# Refining a nanobody against an archaeal DUF192 protein

The target was a DUF192 domain-containing protein from a Candidatus Diapherotrites archaeon.

Target sequence: MPRLIQRIGEQFHLRQVKHARTFGQRFMGLMGVSPGSYDYALVFHLHTPGKINASIHMLFMRFPIDVLFLDARQQVVDAVESLPPWTLNYTPKKDAAYIVELPAGTIAKHHITLHTPIRWT

Starting nanobody, numbered sequentially rather than by an antibody scheme: QVKLEESGGGLVQAGRSLRLSCAASEHTFNLFAMGWFRQAPGKERESVAVIRVGDDSISYADSVKGRFTISRDNAKKTLYLQMNSLKPEDTAVYYCAAIRPGLPLDVSWGQGTQVTVSS

Folding the sequences together gives this model.
């Protein structure tokens, strides 16, 4: 079992996935989620790719998280390890079309690097 | 836009108390949250206490739990921070923040008020 994420060839496949598609879902994100119930990837779907509109916040978060910013080809363009709770705004270094929030330590454990393709079903 | 004016800062001996106030220029109907943040020289601005509008749930930084109390008075459009048992490490500029929902967040900041705690 890798229940969360699995390397297959040059790609990573997310195995436990929830989605944030609407503005409200993306704004809420993982707010208020308990540490004990956070064992999945949250995939944000941006209506318009960009840098500023791919900004995230950590208000009312109860734990740090890892974050991957993906372009439209689902390749990693920016990554943040252990983003602290109460970070007001983090803006990715490059345009993103997707954001993937992961339990802290996932990036380091799997050695996820820039340009790595991230897939889900 | 909300305009915010902090007051109540100053120089105080360790163990004493201060009360910060933040006056808002208009009603805070659209706000997601209000809070107090602080920034010490050479450090990044950090959260101190935040209150969620609507349900009044409160979050405190671990370093201030049990010593600081955030509150607000909607009729006066004022946010407060009661700071008891002050320590030298509480020395910082304290900023009031009004936070509207958004991605990125739409944060309005006050000008800041200096709190200096002498040992």

Every structure and every shift in binding was a computed prediction, not a measurement.

## 1. Position 103

Mutating leucine 103 to glutamine, in the nanobody's CDR3 loop, was predicted to impair binding. Leu103 had rested against target Phe23, Arg26 and Phe27. Glutamine instead met target Asn53 and hydrogen-bonded to the backbone of Asn53 and Ser55. In this setting, the polar contacts apparently did not repay the lost packing. The starting design remained the current lead.

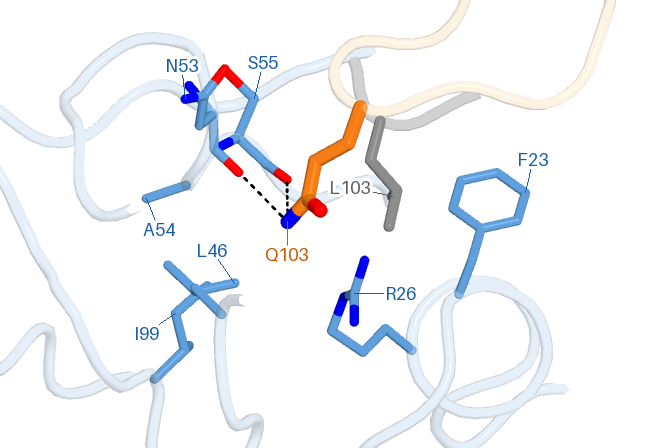
Leucine 103 (gray) to glutamine (orange), with target residues in blue, including Phe23, Arg26, Asn53 and Ser55. Only one of the repeated predictions is pictured each time, with dashes for its possible hydrogen bonds; the text counts only contacts that most of the models share.

## 2. Positions 32 and 52

Phenylalanine 32 to leucine in CDR1, with arginine 52 to lysine in CDR2, impaired predicted binding. Phe32 had spanned target Phe27, Met31, Leu59 and Phe60, whereas leucine reached only Phe27. Lysine kept arginine's contact with target Phe60, though nanobody Ala33 lost its own. The smaller hydrophobic footprint at position 32 was the likelier cause, but neither mutation was tested alone.

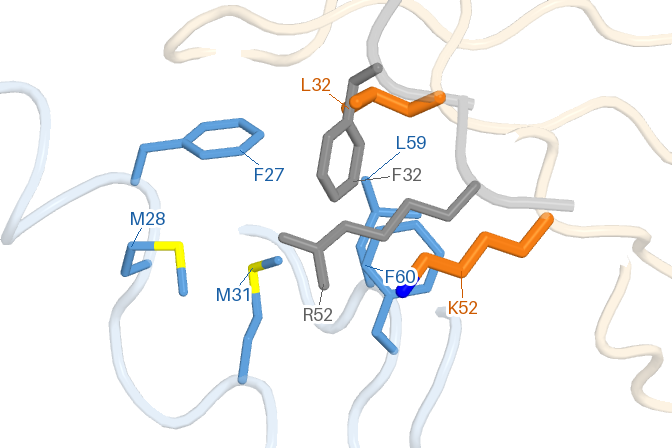
Phenylalanine 32 to leucine and arginine 52 to lysine, with target Phe27, Met31, Leu59 and Phe60.

## 3. Position 102

Glycine 102 to threonine, in CDR3, was predicted to improve binding. Both residues only grazed target Phe23 and Phe27, and nanobody Ala33 lost contact with target Phe60, so the contacts did not explain the gain. Threonine allows fewer backbone conformations than glycine and may have steadied the loop. This variant became the current lead.

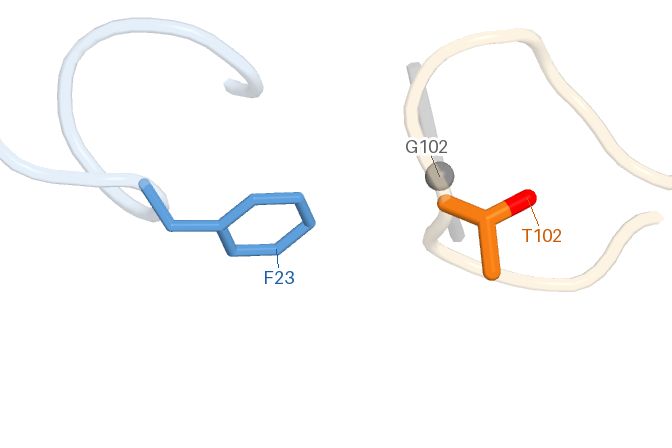
Glycine 102 to threonine, beside target Phe23.

## 4. Positions 103 and 105

Combining leucine 103 to phenylalanine with leucine 105 to serine was predicted to impair binding severely. The complex could not be modelled reliably, leaving only the old contacts as clues. Leu105 had sat among target Phe27, His57, Leu59 and Leu88, a largely hydrophobic patch that a small polar serine would probably fill poorly. The added bulk at position 103 could also have contributed.

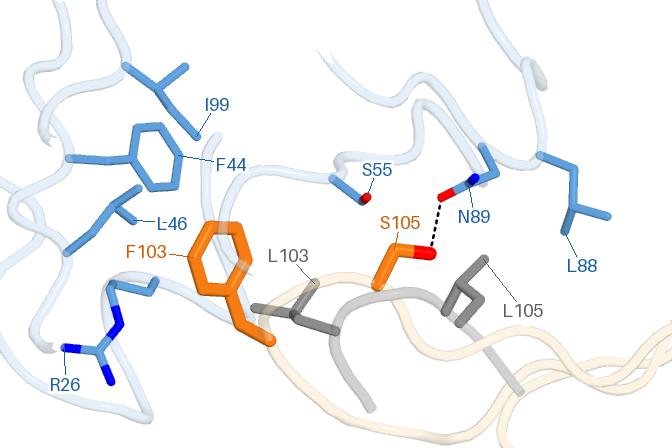
Leucine 103 to phenylalanine and leucine 105 to serine, with target Arg26, Ser55, Leu88 and Asn89.

## 5. Positions 103 and 104

With leucine 103 to glutamine and proline 104 to glutamine, predicted binding was greatly impaired. No trustworthy binding arrangement emerged. Pro104 had lain against target Ile52 and Ser55, and its ring may also have shaped CDR3. Losing it plausibly compounded the removal of Leu103 from target Phe23, Arg26 and Phe27.

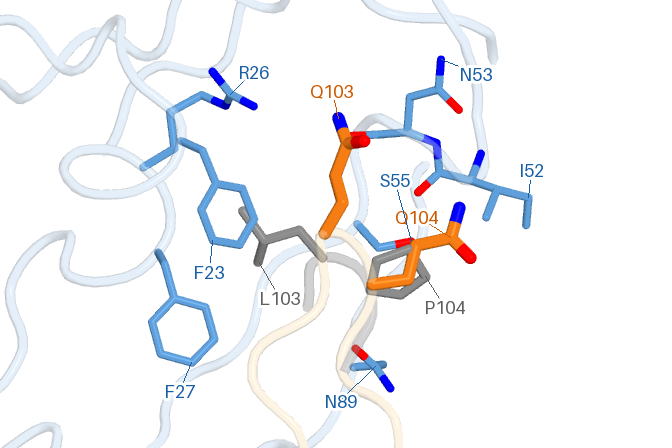
Leucine 103 and proline 104 each to glutamine, overlaid on the earlier pose, with target Phe23, Phe27, Ile52 and Ser55.

## 6. Positions 57 and 101

Serine 57 to tyrosine in CDR2 and proline 101 to arginine in CDR3 were together predicted to improve binding. Serine had only brushed target Phe60, but tyrosine packed against it, and nanobody Ala33 regained its contact there. Arginine extended proline's contact with target Phe27 to Phe23 as well. Its long chain and flat, charged tip suit aromatic rings, so either mutation could have helped. Both joined Thr102 in the current lead.

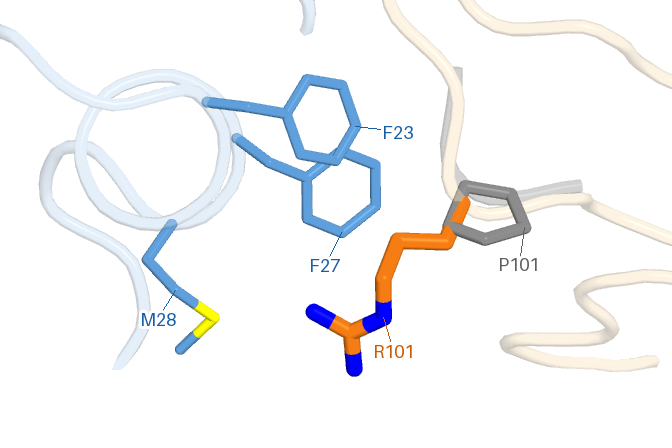
Proline 101 to arginine, with target Phe23, Phe27 and Met28.

## 7. Position 99

Isoleucine 99 to threonine, in CDR3, was predicted to impair binding sharply. The nanobody could no longer be placed with confidence. Its isoleucine had packed against target Leu59, and threonine, though similarly branched, is shorter and carries a hydroxyl. This single mutation suggested that a modest-looking hydrophobic contact mattered considerably.

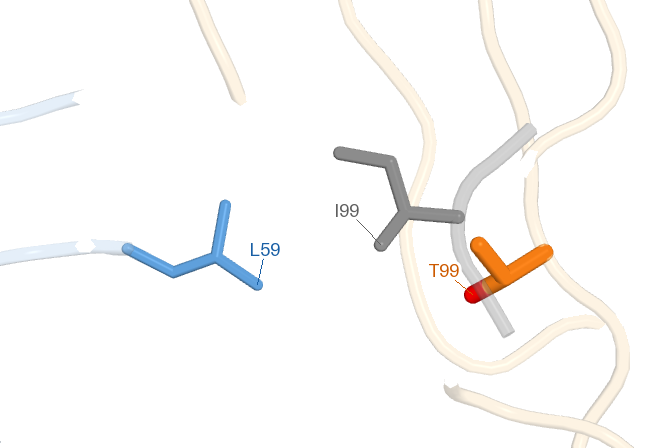
Isoleucine 99 to threonine, overlaid on the earlier pose beside target Leu59.

## 8. Positions 32 and 33

Pairing phenylalanine 32 to alanine with alanine 33 to tyrosine strongly impaired predicted binding. In effect, the aromatic ring moved one step along CDR1. Tyr33 reached target Phe27, Leu59 and Phe60, but Ala32 merely skimmed Phe27, and neither covered target Met31. A neighboring ring appeared unable to stand in for Phe32, despite sharing most of its partners.

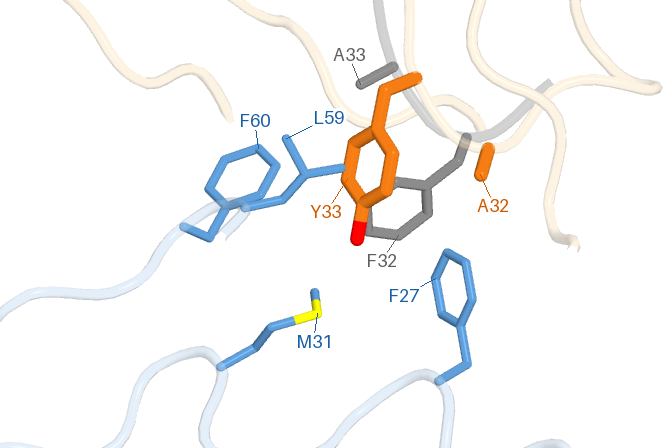
Phenylalanine 32 to alanine and alanine 33 to tyrosine, with target Phe27, Met31, Leu59 and Phe60.

## 9. Positions 56 and 103

Aspartate 56 to glycine in CDR2, together with leucine 103 to glutamine, was predicted to improve binding. Position 56 made no lasting target contact in either form. Gln103 kept target Phe23, gave up Arg26 and Phe27, and hydrogen-bonded to the backbone of Asn53 and Ser55. Nanobody Pro104 lost target Ser55, and Leu105 lost its backbone hydrogen bond to target Asn89.

In variant 1, the same glutamine had lost Phe23 and been unfavorable. The difference could have come from Gly56 or from the loop's new Arg101 and Thr102. Both mutations were carried into the current lead.

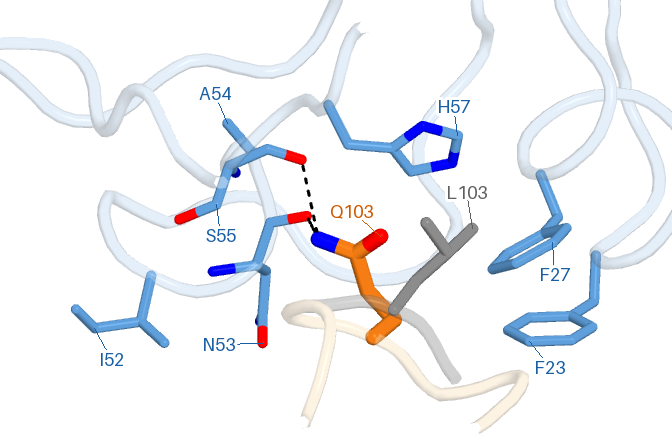
Leucine 103 to glutamine, with target Phe23, Phe27, Asn53 and Ser55.

## 10. Positions 52 and 102

The variant carrying arginine 52 to leucine and threonine 102 to proline was predicted to impair binding heavily. It gave no dependable model of the complex. Leucine may have been a poor replacement for arginine against the ring of target Phe60, or proline may have bent CDR3 unfavorably. The two effects could not be separated.

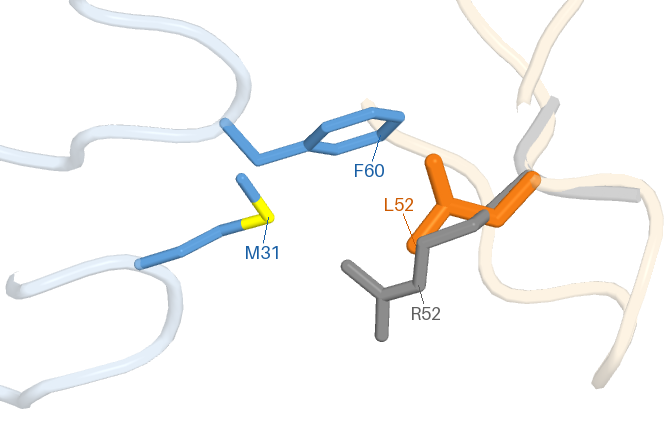
Arginine 52 to leucine, overlaid on the earlier pose with target Met31 and Phe60.

## 11. Positions 56 and 101

Glycine 56 to aspartate and arginine 101 to leucine greatly impaired modelled binding. Leu101 retained target Phe27 but not Phe23, and nanobody Leu105 lost Phe27. Leu105 regained its hydrogen bond to target Asn89, and nanobody Gln103 added packing against target Asn53, evidently without compensating. Losing arginine was a plausible cause, although the restored aspartate might also have mattered.

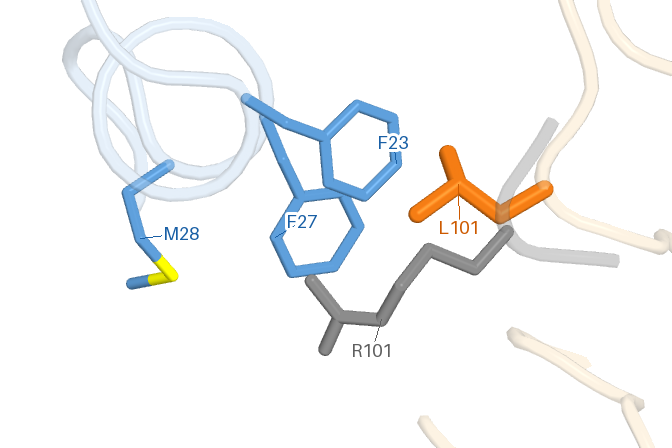
Arginine 101 to leucine, with target Phe23, Phe27 and Met28.

## 12. Positions 50 and 100

For valine 50 to leucine in CDR2 with arginine 100 to isoleucine in CDR3, the prediction was severely impaired binding. The nanobody's placement became uncertain. Val50 had touched both target Phe60 and Trp86, where the longer leucine may not have fitted. Arg100 had scarcely met target Phe27, but could have supported its own loop.

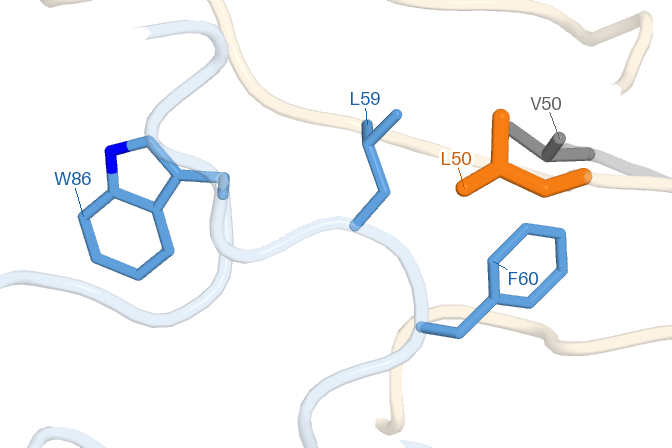
Valine 50 to leucine, with target Leu59, Phe60 and Trp86.

## 13. Positions 51 and 104

Isoleucine 51 to threonine in CDR2, combined with proline 104 to tyrosine, was predicted to impair binding drastically. No convincing complex was obtained. Ile51 had made only glancing contact with target Phe60, so its role may have been structural. Tyrosine replaced a compact, rigid residue beside target Ile52 and could have crowded that surface or loosened CDR3.

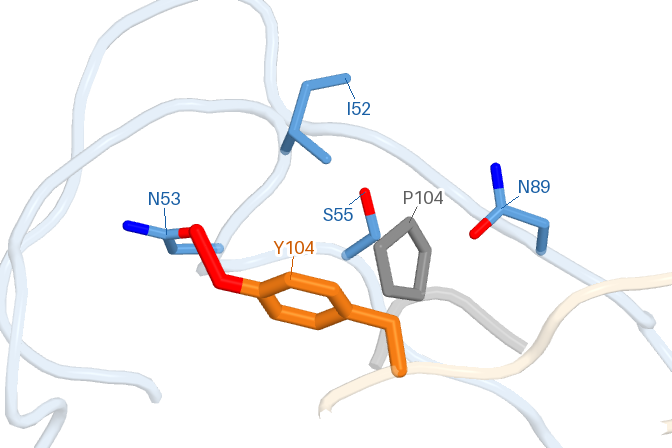
Proline 104 to tyrosine, with target Ile52, Asn53, Ser55 and Asn89.

## 14. Positions 59 and 101

Mutating serine 59 to isoleucine in CDR2 and arginine 101 to tyrosine sharply impaired predicted binding. Their direct contacts offered no explanation: Ile59 still met target Phe60, and Tyr101 still met Phe23 and Phe27. Elsewhere, nanobody Phe32 traded target Met31 for His57, Pro104 traded target Ile52 for Asn89, Gln103 added packing against target Asn53, and Leu105 lost target Phe27. These shifts suggested a less favorable fit overall.

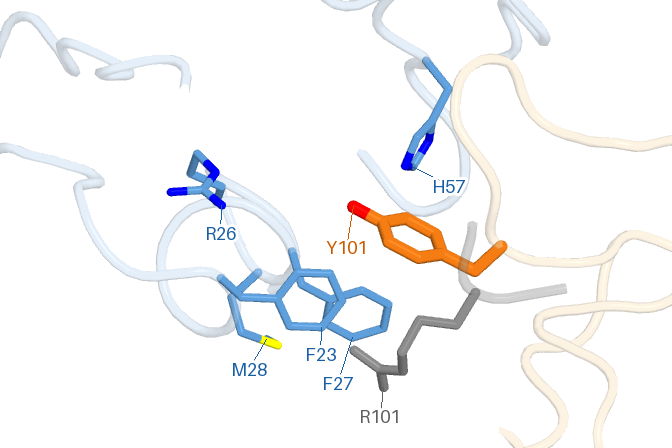
Arginine 101 to tyrosine, with target Phe23, Arg26, Phe27 and His57.

## 15. Position 101

On its own, arginine 101 to proline was predicted to impair binding greatly. Proline kept target Phe27 but lost Phe23, while nanobody Leu105 recovered its hydrogen bond to target Asn89. This reversion isolated Arg101 as important to the current lead. Since the tyrosine variant had reached both rings and still fared poorly, arginine's charge or flexibility may have mattered alongside its reach.

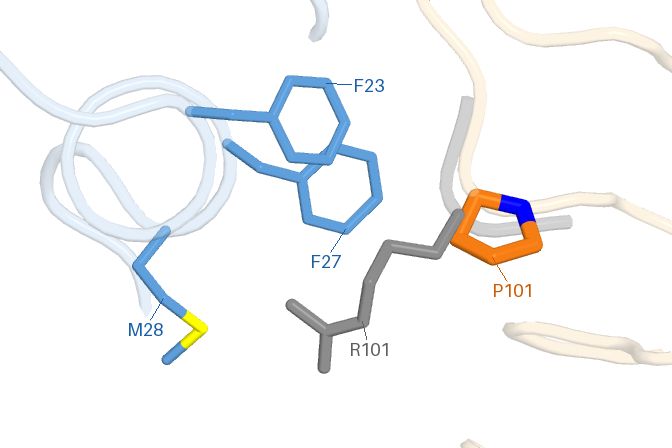
Arginine 101 to proline, with target Phe23, Phe27 and Met28.

## 16. Positions 32 and 103

Phenylalanine 32 to lysine with glutamine 103 to arginine left predicted binding heavily impaired. The new contacts could not be established. Lysine would have brought a charge into the hydrophobic patch around target Met31 and Leu59. Arginine might also have been too long to reproduce glutamine's hydrogen bonds to the target backbone.

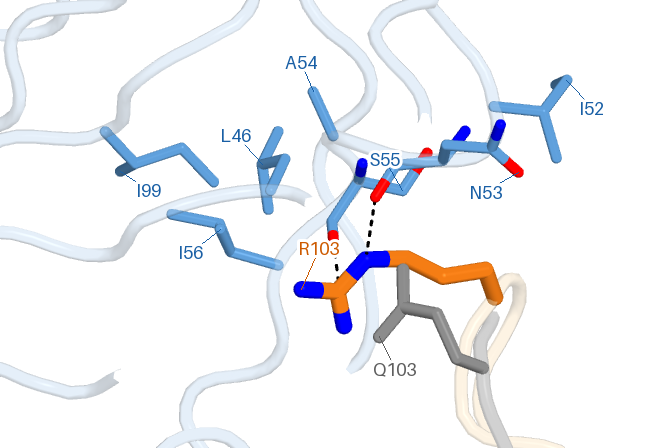
Glutamine 103 to arginine, with target Ile52, Asn53, Ala54 and Ser55.

## 17. Positions 32 and 102

Phenylalanine 32 to tyrosine and threonine 102 to leucine were predicted to impair binding severely. The modelled complex was too uncertain to interpret. Tyrosine's hydroxyl may have been unwelcome among target Phe27, Met31, Leu59 and Phe60, or leucine may have disturbed a CDR3 shape that threonine supported. The current lead was retained.

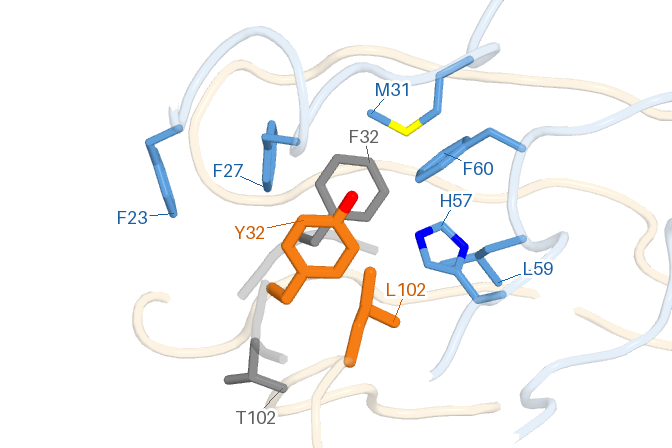
Phenylalanine 32 to tyrosine and threonine 102 to leucine, with target Phe23, Phe27, Met31 and Phe60.

## The resulting design and the target's preferences

Variant 9 was the best overall, with predicted binding greatly improved over the start. It carried aspartate 56 to glycine, serine 57 to tyrosine, proline 101 to arginine, glycine 102 to threonine and leucine 103 to glutamine, and its interface was modelled with confidence.

Final sequence: QVKLEESGGGLVQAGRSLRLSCAASEHTFNLFAMGWFRQAPGKERESVAVIRVGDGYISYADSVKGRFTISRDNAKKTLYLQMNSLKPEDTAVYYCAAIRRTQPLDVSWGQGTQVTVSS

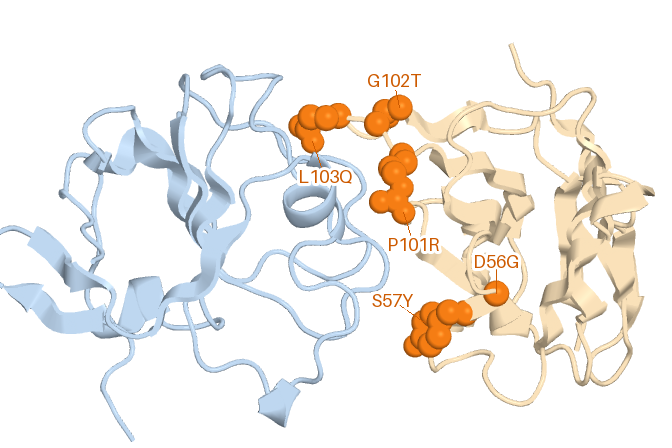
The final complex, with the target pale blue, the nanobody pale orange and the side chains changed from the start as orange spheres.

The predictions favored a binder that covered the target's aromatic, hydrophobic surface with a phenylalanine at position 32 and aliphatic side chains at 99 and 105. Nanobody Ala33, Val50, Arg52, Tyr57 and Ser59 gathered around target Phe60, while framework residues Phe37, Ser47 and Trp109, never mutated, covered target Trp86 and Leu88.

In CDR3, they favored arginine at 101 against target Phe23 and Phe27, threonine at 102 and a compact proline at 104. Glutamine at 103, bonded to the target backbone, was favored only in combination with other changes. The evidence was clearest for nanobody Ile99, Arg101 and Thr102, each tested alone.

The predictions argued against a smaller polar residue at 99 and against replacing Arg101. Less certainly, because those mutations came in pairs, they also disfavored smaller or more polar side chains at 32 and 105, and extra bulk at 50 and 104.